User: How does a nanobody grip a β-sheet face where hydrophobic side chains lie among charged ones, so that covering the first risks burying the second? My target is the DUF3168 domain-containing protein from Odoribacter splanchnicus.

Target: MKQEISTLIYDTLKGIVEIYPVLADVEDSKNLPVPYAIYQLKESGNKTKETVKKVYDTGIFIVTDTYEIAWEIIHKVEEAINLLDRSSICVSAITGEVKYDGEDRRYVGEMSFTIKKL

Starting nanobody: DVQLVESGGGLVQPGGSLRLSCAASGRTDSIYAMGWFRQAPGKEREFVVAITRLGITVDAVSLEGRFTISRDNAKNTVYLQINSLRPEDTAVYYCASSRSPLRWLSGSEGAFNYWGQGTLVTVSS

The two are predicted to dock like this:
């Protein structure tokens, strides 16, 4: 289930930006050539016996050299994620913003959205 | 540049609940993530949970989901809901903020740049 959604995110985004699952060691990400992205999945939803729906809160962090490239990738990712919202998967609450990381001297686009598997 | 003020600590009985608040002021546009650490007597400060402006969260696995963070962006405030309180949750709870968009994901103290003065939570019968 979580691996299935992780694979879906990877397959959806691999043609847009080099993408990795969240890194256990942030130091390794400093050496990656930009642009790249990492994604985080957090499975949420209740543990009640009455619901079988799983909710996946997805975070994507897009690392780039410029503000403009960060937004360009965000918009391409948003477009691709919206296309998933049509069958057994519901996508909602897509948001994004770009911040500058002064320590690493990189722009980081953050995207958040929710995937509900029907 | 960023000031963090915690509130809501106090004495509670085991099994109870408590809600902590942390209000940020100053250069709040530099905040990437806000969250909570705690330090029990005689222990090292440990990560509890943090949240970004867009709502992405990371929490310490050992806390088994009893700690829920939420955010009011209009007030630059985060809240920590602590449920099913246990005596081992007794600690000073610190609000912290990070300007580091990736490093905060590890929950390392070094990834957090600004700290509140802490609020004491005591769980005792």
């Amino acid at each position: 289930m979580k691996q299935e959604i992780s694979t879906l995110i990877y397959d959806t985004l691999k043609g847009i930006v080099e993408i990795y699952p969240v890194l256990a060691d942030v130091e390794d990400s400093k050496n990656l050539p930009v642009p790249y992205a990492i994604y985080q999945l957090k499975e949420s939803g209740n543990k009640t016996k009455e619901t079988v729906k799983k909710v996946y809160d997805t975070g994507i962090f897009i690392v780039t050299d410029t503000y403009e490239i960060a937004w360009e990738i965000i918009h391409k990712v948003e477009e691709a994620i919206n296309l998933l919202d049509r069958s057994s998967i519901c996508v909602s609450a897509i948001t994004g913003e770009v911040k500058y990381d002064g320590e690493d001297r990189r722009y980081v686009g953050e995207m958040s959205f929710t995937i509900k598997k029907l | 540049d960023v000031q963090l003020v915690e509130s809501g600590g106090g004495l509670v009985q085991p099994g109870g609940s408590l809600r902590l608040s942390c209000a940020a002021s100053g250069r709040t546009d530099s905040i990437y993530a806000m969250g909570w650490f705690r330090q029990a007597p005689g222990k090292e400060r440990e990560f509890v949970v943090a949240i970004t402006r867009l709502g992405i969260t990371v929490d310490a696995v050992s806390l088994e989901g009893r700690f829920t963070i939420s955010r009011d962006n209009a007030k630059n405030t985060v809240y920590l809901q602590i449920n099913s309180l246990r005596p081992e949750d007794t600690a000073v709870y610190y609000c912290a903020s990070s300007r580091s968009p990736l490093r905060w994901l590890s929950g390392s103290e070094g990834a957090f740049n600004y700290w509140g003065q802490g609020t004491l939570v005591t769980v005792s019968s």

Advisor: It has to match both shape and polarity. Every structure and binding outcome here is computed rather than measured. Each design is compared with the parent, the best one so far, and numbering runs sequentially along each chain, with no antibody scheme.

User: The binder's Arg53, in CDR2, sits near the like-charged target Lys99. In what direction, if any, would Arg53Thr move binding?

Advisor: Downward, by prediction. Threonine only grazes target Glu97 and Lys99. Binder Ser106 gains contact with target Val26, while binder Leu102 loses target Phe61. Removing the apparent repulsion seems not to repay the loss of arginine.

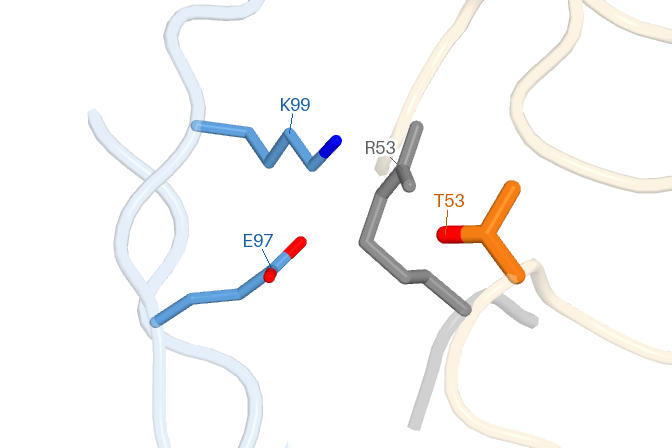
Arg53Thr, with the old side chain gray, the new one orange, and target Glu97 and Lys99 blue. Throughout, dashed lines are the polar contacts of just the one model drawn; only those that persist from model to model count as bonds in the text.

User: Tell me plainly whether Arg53Trp, at that same spot, helps or harms.

Advisor: It harms predicted binding. Tryptophan lies against target Glu97 and Lys99, but binder Leu54 loses Glu97, so the ring may gain contact at its neighbor's expense.

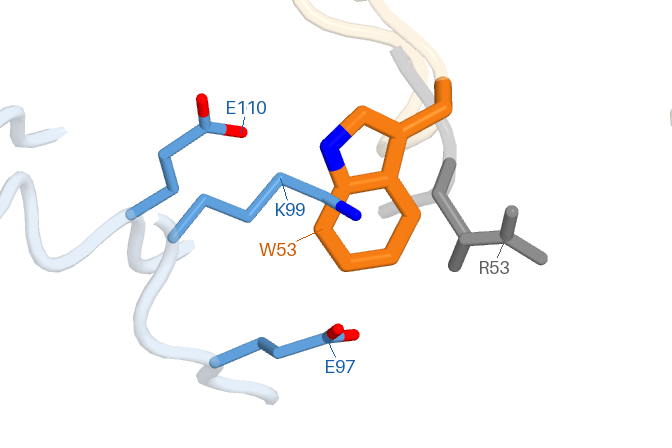
Arg53Trp with target Glu97, Lys99 and Glu110.

User: Binder Ile56 rests on target Gly59, Phe61, Glu110 and Ser112. I'm deciding whether to order Ile56Leu. Does it bind better or worse than the parent?

Advisor: Worse; expected binding drops. No reliable pose emerges, so I can only infer that branching at the β-carbon, next to the backbone, matters here.

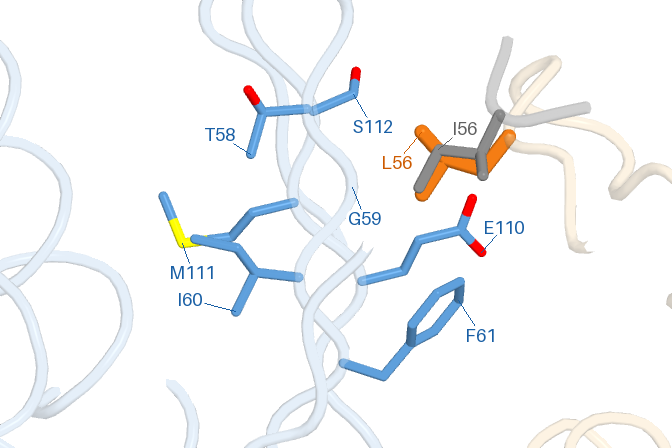
Ile56Leu with target Gly59, Phe61, Glu110 and Ser112.

User: Binder Ser100, in CDR3, just brushes target Glu103. Which way would Ser100Thr move binding?

Advisor: Sharply downward in the prediction, with the binder's placement uncertain. The old contact doesn't explain this; perhaps the loop has no room for another methyl group.

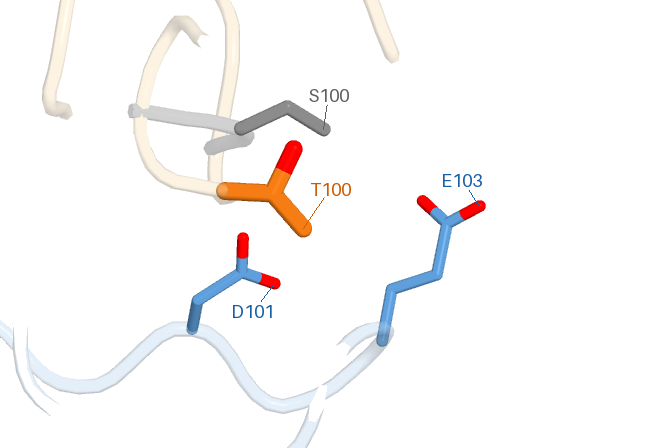
Ser100Thr laid onto the parent's pose, with target Asp101 and Glu103.

User: Binder Arg103 forms a salt bridge with target Asp104 but lies near target Lys30. Does Arg103Leu help or harm?

Advisor: It harms modelled binding. Leucine merely skims target Val26 and Glu27. The lost salt bridge probably outweighs any relief from the nearby positive charge.

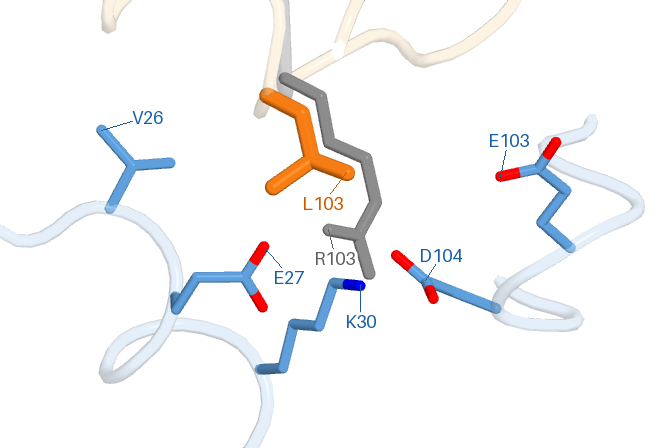
Arg103Leu with target Val26, Glu27, Lys30 and Asp104.

User: Binder Leu102 leans on target Phe61. If I order Leu102Phe, should I expect better or worse binding?

Advisor: Worse, as computed. The ring reaches target Val26, Ser29, Ile38, Phe61 and Val63, so the contacts alone don't explain the drop. Touching more residues need not mean fitting better.

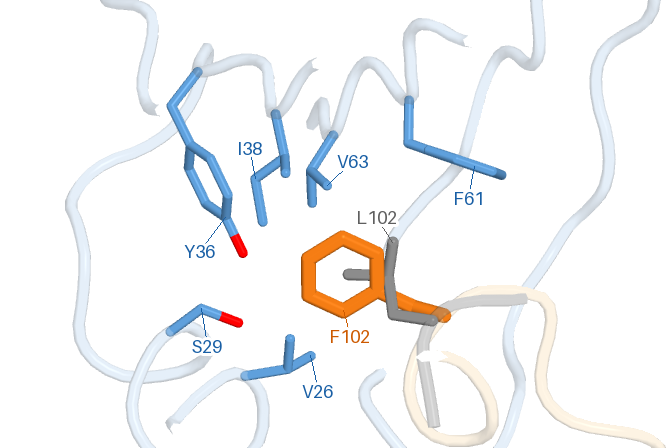
Leu102Phe with target Val26, Ser29, Ile38, Phe61 and Val63.

User: Arg53Lys keeps the binder's positive charge near target Lys99. Where does that send binding?

Advisor: Downward, by prediction. Lysine finds no lasting target contact. Charge alone seems insufficient, and arginine's reach or its flat guanidinium group may be what counts.

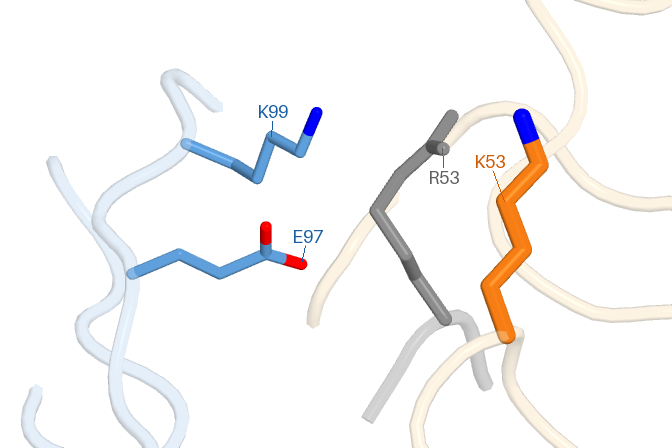
Arg53Lys with target Glu97 and Lys99.

User: Binder Leu105 sits against target Val22 and Phe61. Plainly, does Leu105Tyr help or harm?

Advisor: It harms predicted binding badly, leaving no dependable pose. A long, rigid ring with a polar tip may not fit this hydrophobic patch.

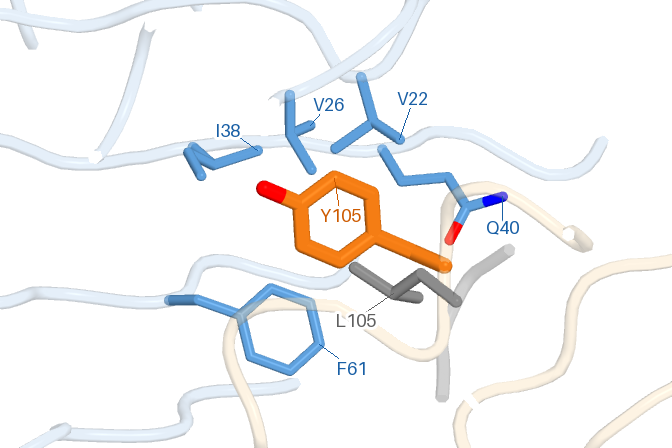
Leu105Tyr with target Val22, Ile38 and Phe61.

User: Binder Thr52 presses against target Glu110 and hydrogen-bonds to it. Would ordering Thr52Ser get me a better or worse binder?

Advisor: Better; predicted binding improves, and this design becomes the parent. Serine keeps the hydrogen bond without the packing. The carboxylate plausibly welcomes a hydroxyl more when no methyl crowds it.

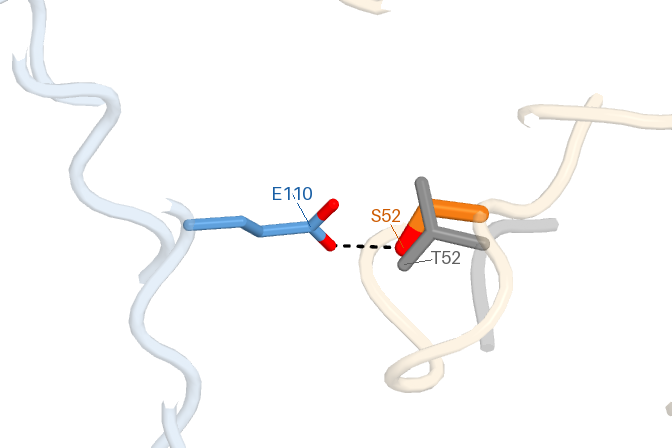
Thr52Ser with target Glu110.

User: In this parent, binder Leu54 covers target Gly96, Glu97, Glu110 and Ser112. In what direction would Leu54Ile move binding?

Advisor: Far downward, as modelled. Isoleucine keeps the other contacts but loses Gly96, and binder Arg103 loses its salt bridge to target Asp104. Leucine's more distant branch may better fill the space over the glycine.

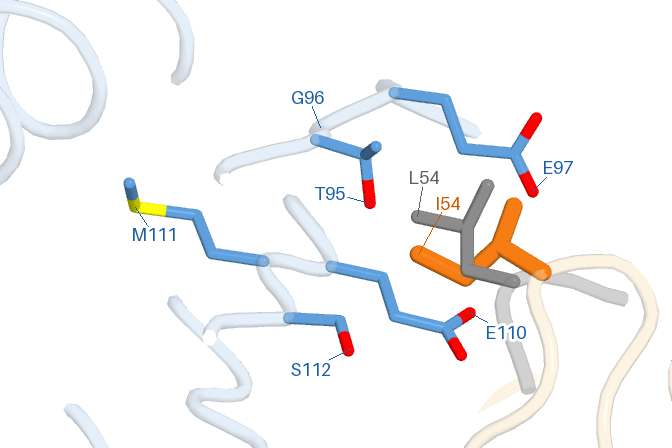
Leu54Ile with target Gly96, Glu97, Glu110 and Ser112.

User: Binder Ile56 still meets target Gly59, Phe61, Glu110 and Ser112. Tell me whether Ile56Met helps or harms.

Advisor: It harms expected binding. Methionine lies against target Gln40, Thr58 and Gly59, while binder Tyr32 trades a hydrogen bond with the target's Tyr100 backbone for one with Glu110. A flexible, unbranched chain may stray too easily from Phe61.

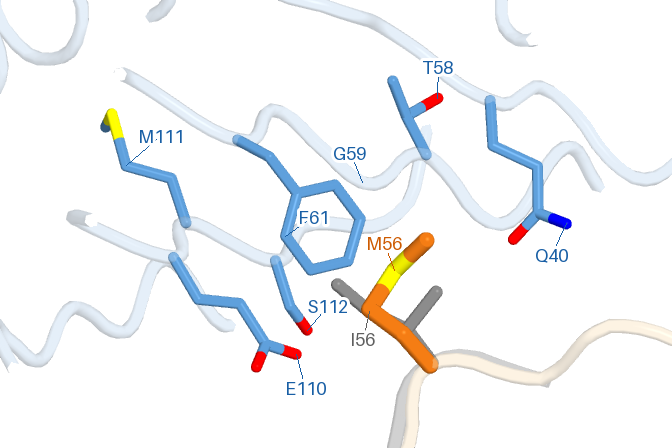
Ile56Met with target Gln40, Thr58, Gly59 and Phe61.

User: Binder Asp59 makes a salt bridge with target Lys42. I'm considering ordering Asp59Ser. Better or worse?

Advisor: Worse; computed binding drops. Serine hardly reaches Lys42, and binder Tyr32 again leaves the target's Tyr100 backbone to bond with Glu110, now also resting against it. The missing charge pair is the likely cost.

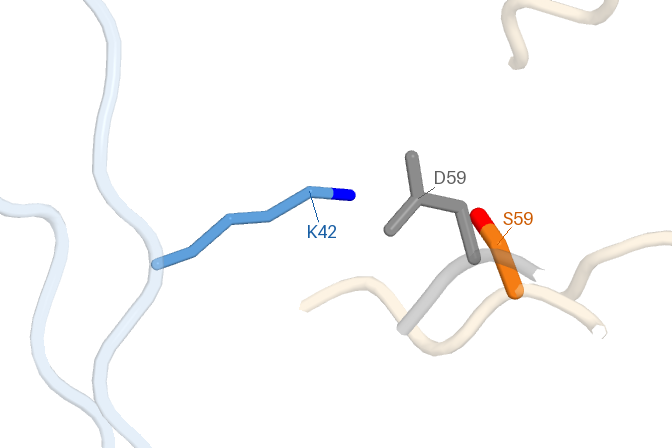
Asp59Ser with target Lys42.

User: Ile56Thr puts a polar binder residue where isoleucine meets target Gly59, Phe61, Glu110 and Ser112. Which way does binding go?

Advisor: Upward, by prediction, so this replacement joins Thr52Ser in the parent. Threonine contacts target Gln40, Gly59 and Phe61 and hydrogen-bonds to Glu110. Binder Tyr32 makes the same switch as with Asp59Ser, so that alone is unlikely to explain the gain. More likely, threonine suits the site by keeping the β-branch that leucine and methionine lack while adding a hydroxyl.

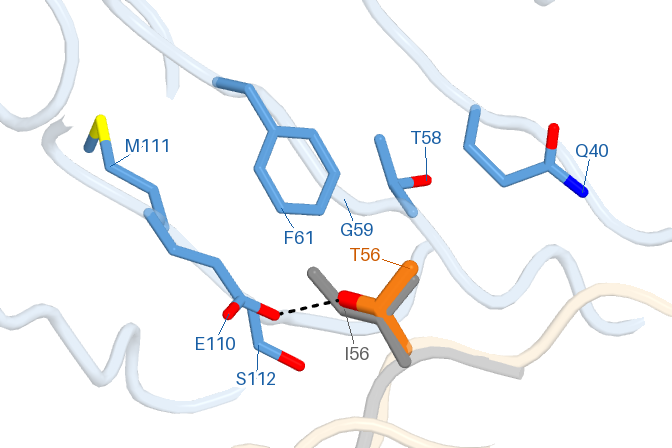
Ile56Thr with target Gln40, Gly59, Phe61 and Glu110.

User: Binder Ser106 lightly touches target Ala24 and Val26. Does Ser106Val help or harm?

Advisor: It harms predicted binding greatly. The pose shifts, and valine makes only glancing contact with target Ala24, Asp25 and Val26. Its bulk may displace the loop without earning useful packing.

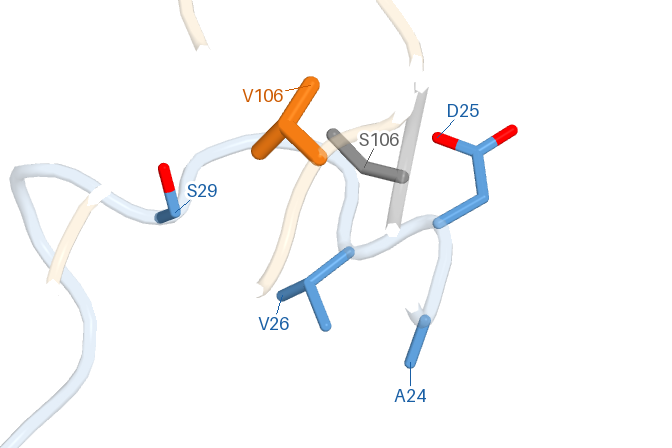
Ser106Val, with the old binder laid onto the new pose, beside target Ala24, Asp25 and Val26.

User: Binder Tyr32, in CDR1, lies against target Lys99 and Glu110 and hydrogen-bonds to the latter. Before I order Tyr32Met, is it better or worse?

Advisor: Better; modelled binding improves, and the replacement is carried forward. Methionine keeps only the Lys99 contact, and binder Leu102 loses target Ile38. The contacts don't explain the gain, though with binder Ser52 and Thr56 bonded to Glu110, tyrosine's hydroxyl may be dispensable.

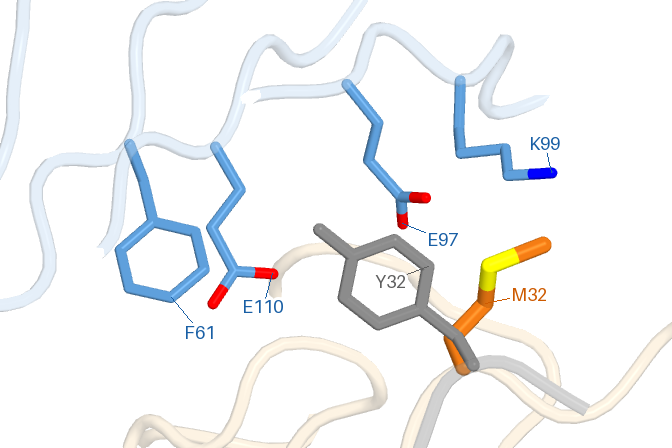
Tyr32Met with target Lys99 and Glu110.

User: Binder Leu54 covers target Gly96, Glu97, Glu110 and Ser112, now with a backbone hydrogen bond to Ser112. How would Leu54His move binding?

Advisor: Downward, as computed. Histidine keeps the backbone bond, contacts Glu97 and Glu110, and hydrogen-bonds to Glu97, but no longer packs against Gly96 or Ser112. As with isoleucine, uncovering the glycine may be the cost.

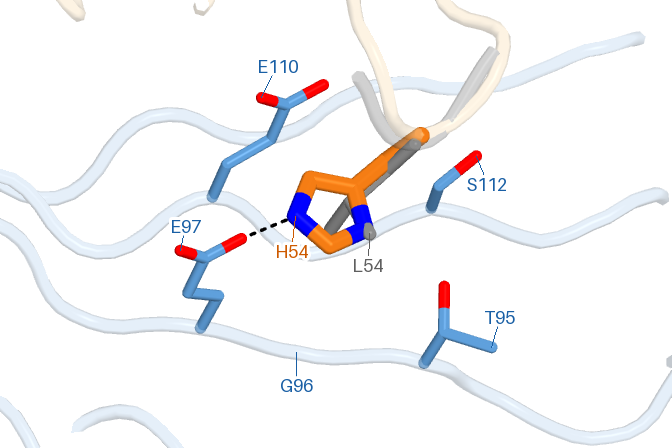
Leu54His with target Gly96, Glu97, Glu110 and Ser112.

User: Binder Pro101 nestles against target Asp101 and Val108. Tell me plainly whether Pro101Phe helps or harms.

Advisor: It harms predicted binding. Phenylalanine keeps both contacts, adding target Lys99 and a backbone hydrogen bond to Asp101. Binder Arg99 gains a salt bridge to target Glu103, but binder Arg103 loses its own to Asp104. Proline's rigidity may hold CDR3 in a more useful shape.

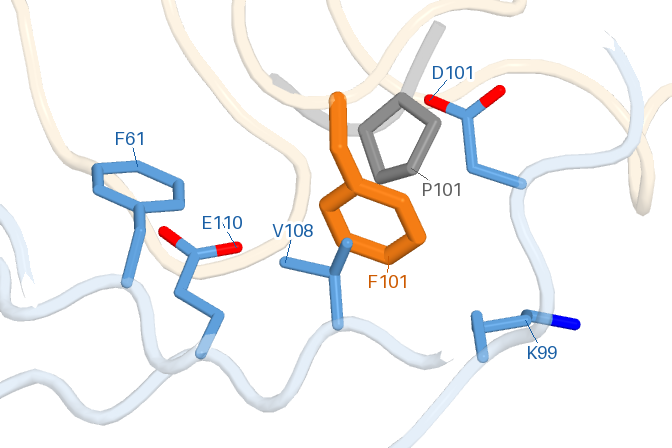
Pro101Phe with target Lys99, Asp101 and Val108.

User: Where does that leave the nanobody?

Advisor: The best design carries Thr52Ser, Ile56Thr and Tyr32Met. It is predicted to bind far better than the start, with a confidently modelled interface.

Final nanobody: DVQLVESGGGLVQPGGSLRLSCAASGRTDSIMAMGWFRQAPGKEREFVVAISRLGTTVDAVSLEGRFTISRDNAKNTVYLQINSLRPEDTAVYYCASSRSPLRWLSGSEGAFNYWGQGTLVTVSS

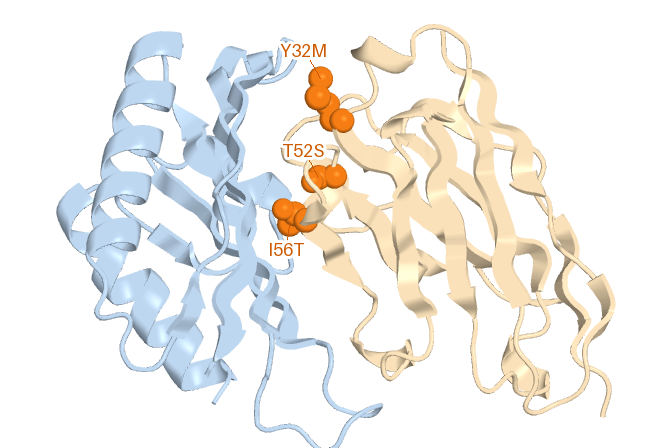
The final complex, with the target pale blue, the binder pale orange, and Met32, Ser52 and Thr56 as orange spheres.

User: What does this target want from a binder?

Advisor: In CDR2, the predictions favor small hydroxyl side chains facing target Glu110: serine at binder position 52 and β-branched threonine at 56. They favor binder Leu54 over target Gly96 and, in CDR1, Met32 against target Lys99, at least once those hydroxyls are present.

In CDR3, binder Leu102, Trp104 and Leu105 gather around target Phe61, while binder Pro101 meets target Asp101 and Val108. Charge pairs complete the final model: binder Arg53 with target Glu97, binder Asp59 with target Lys42, and binder Arg103 with target Glu103 and Asp104.

The predictions disfavor aromatic replacements at binder positions 53, 54, 101, 102 and 105, and β-branched ones for Ser100 and Ser106. They also argue against treating leucine and isoleucine as interchangeable, giving up a salt bridge, or removing an arginine merely because a lysine lies nearby.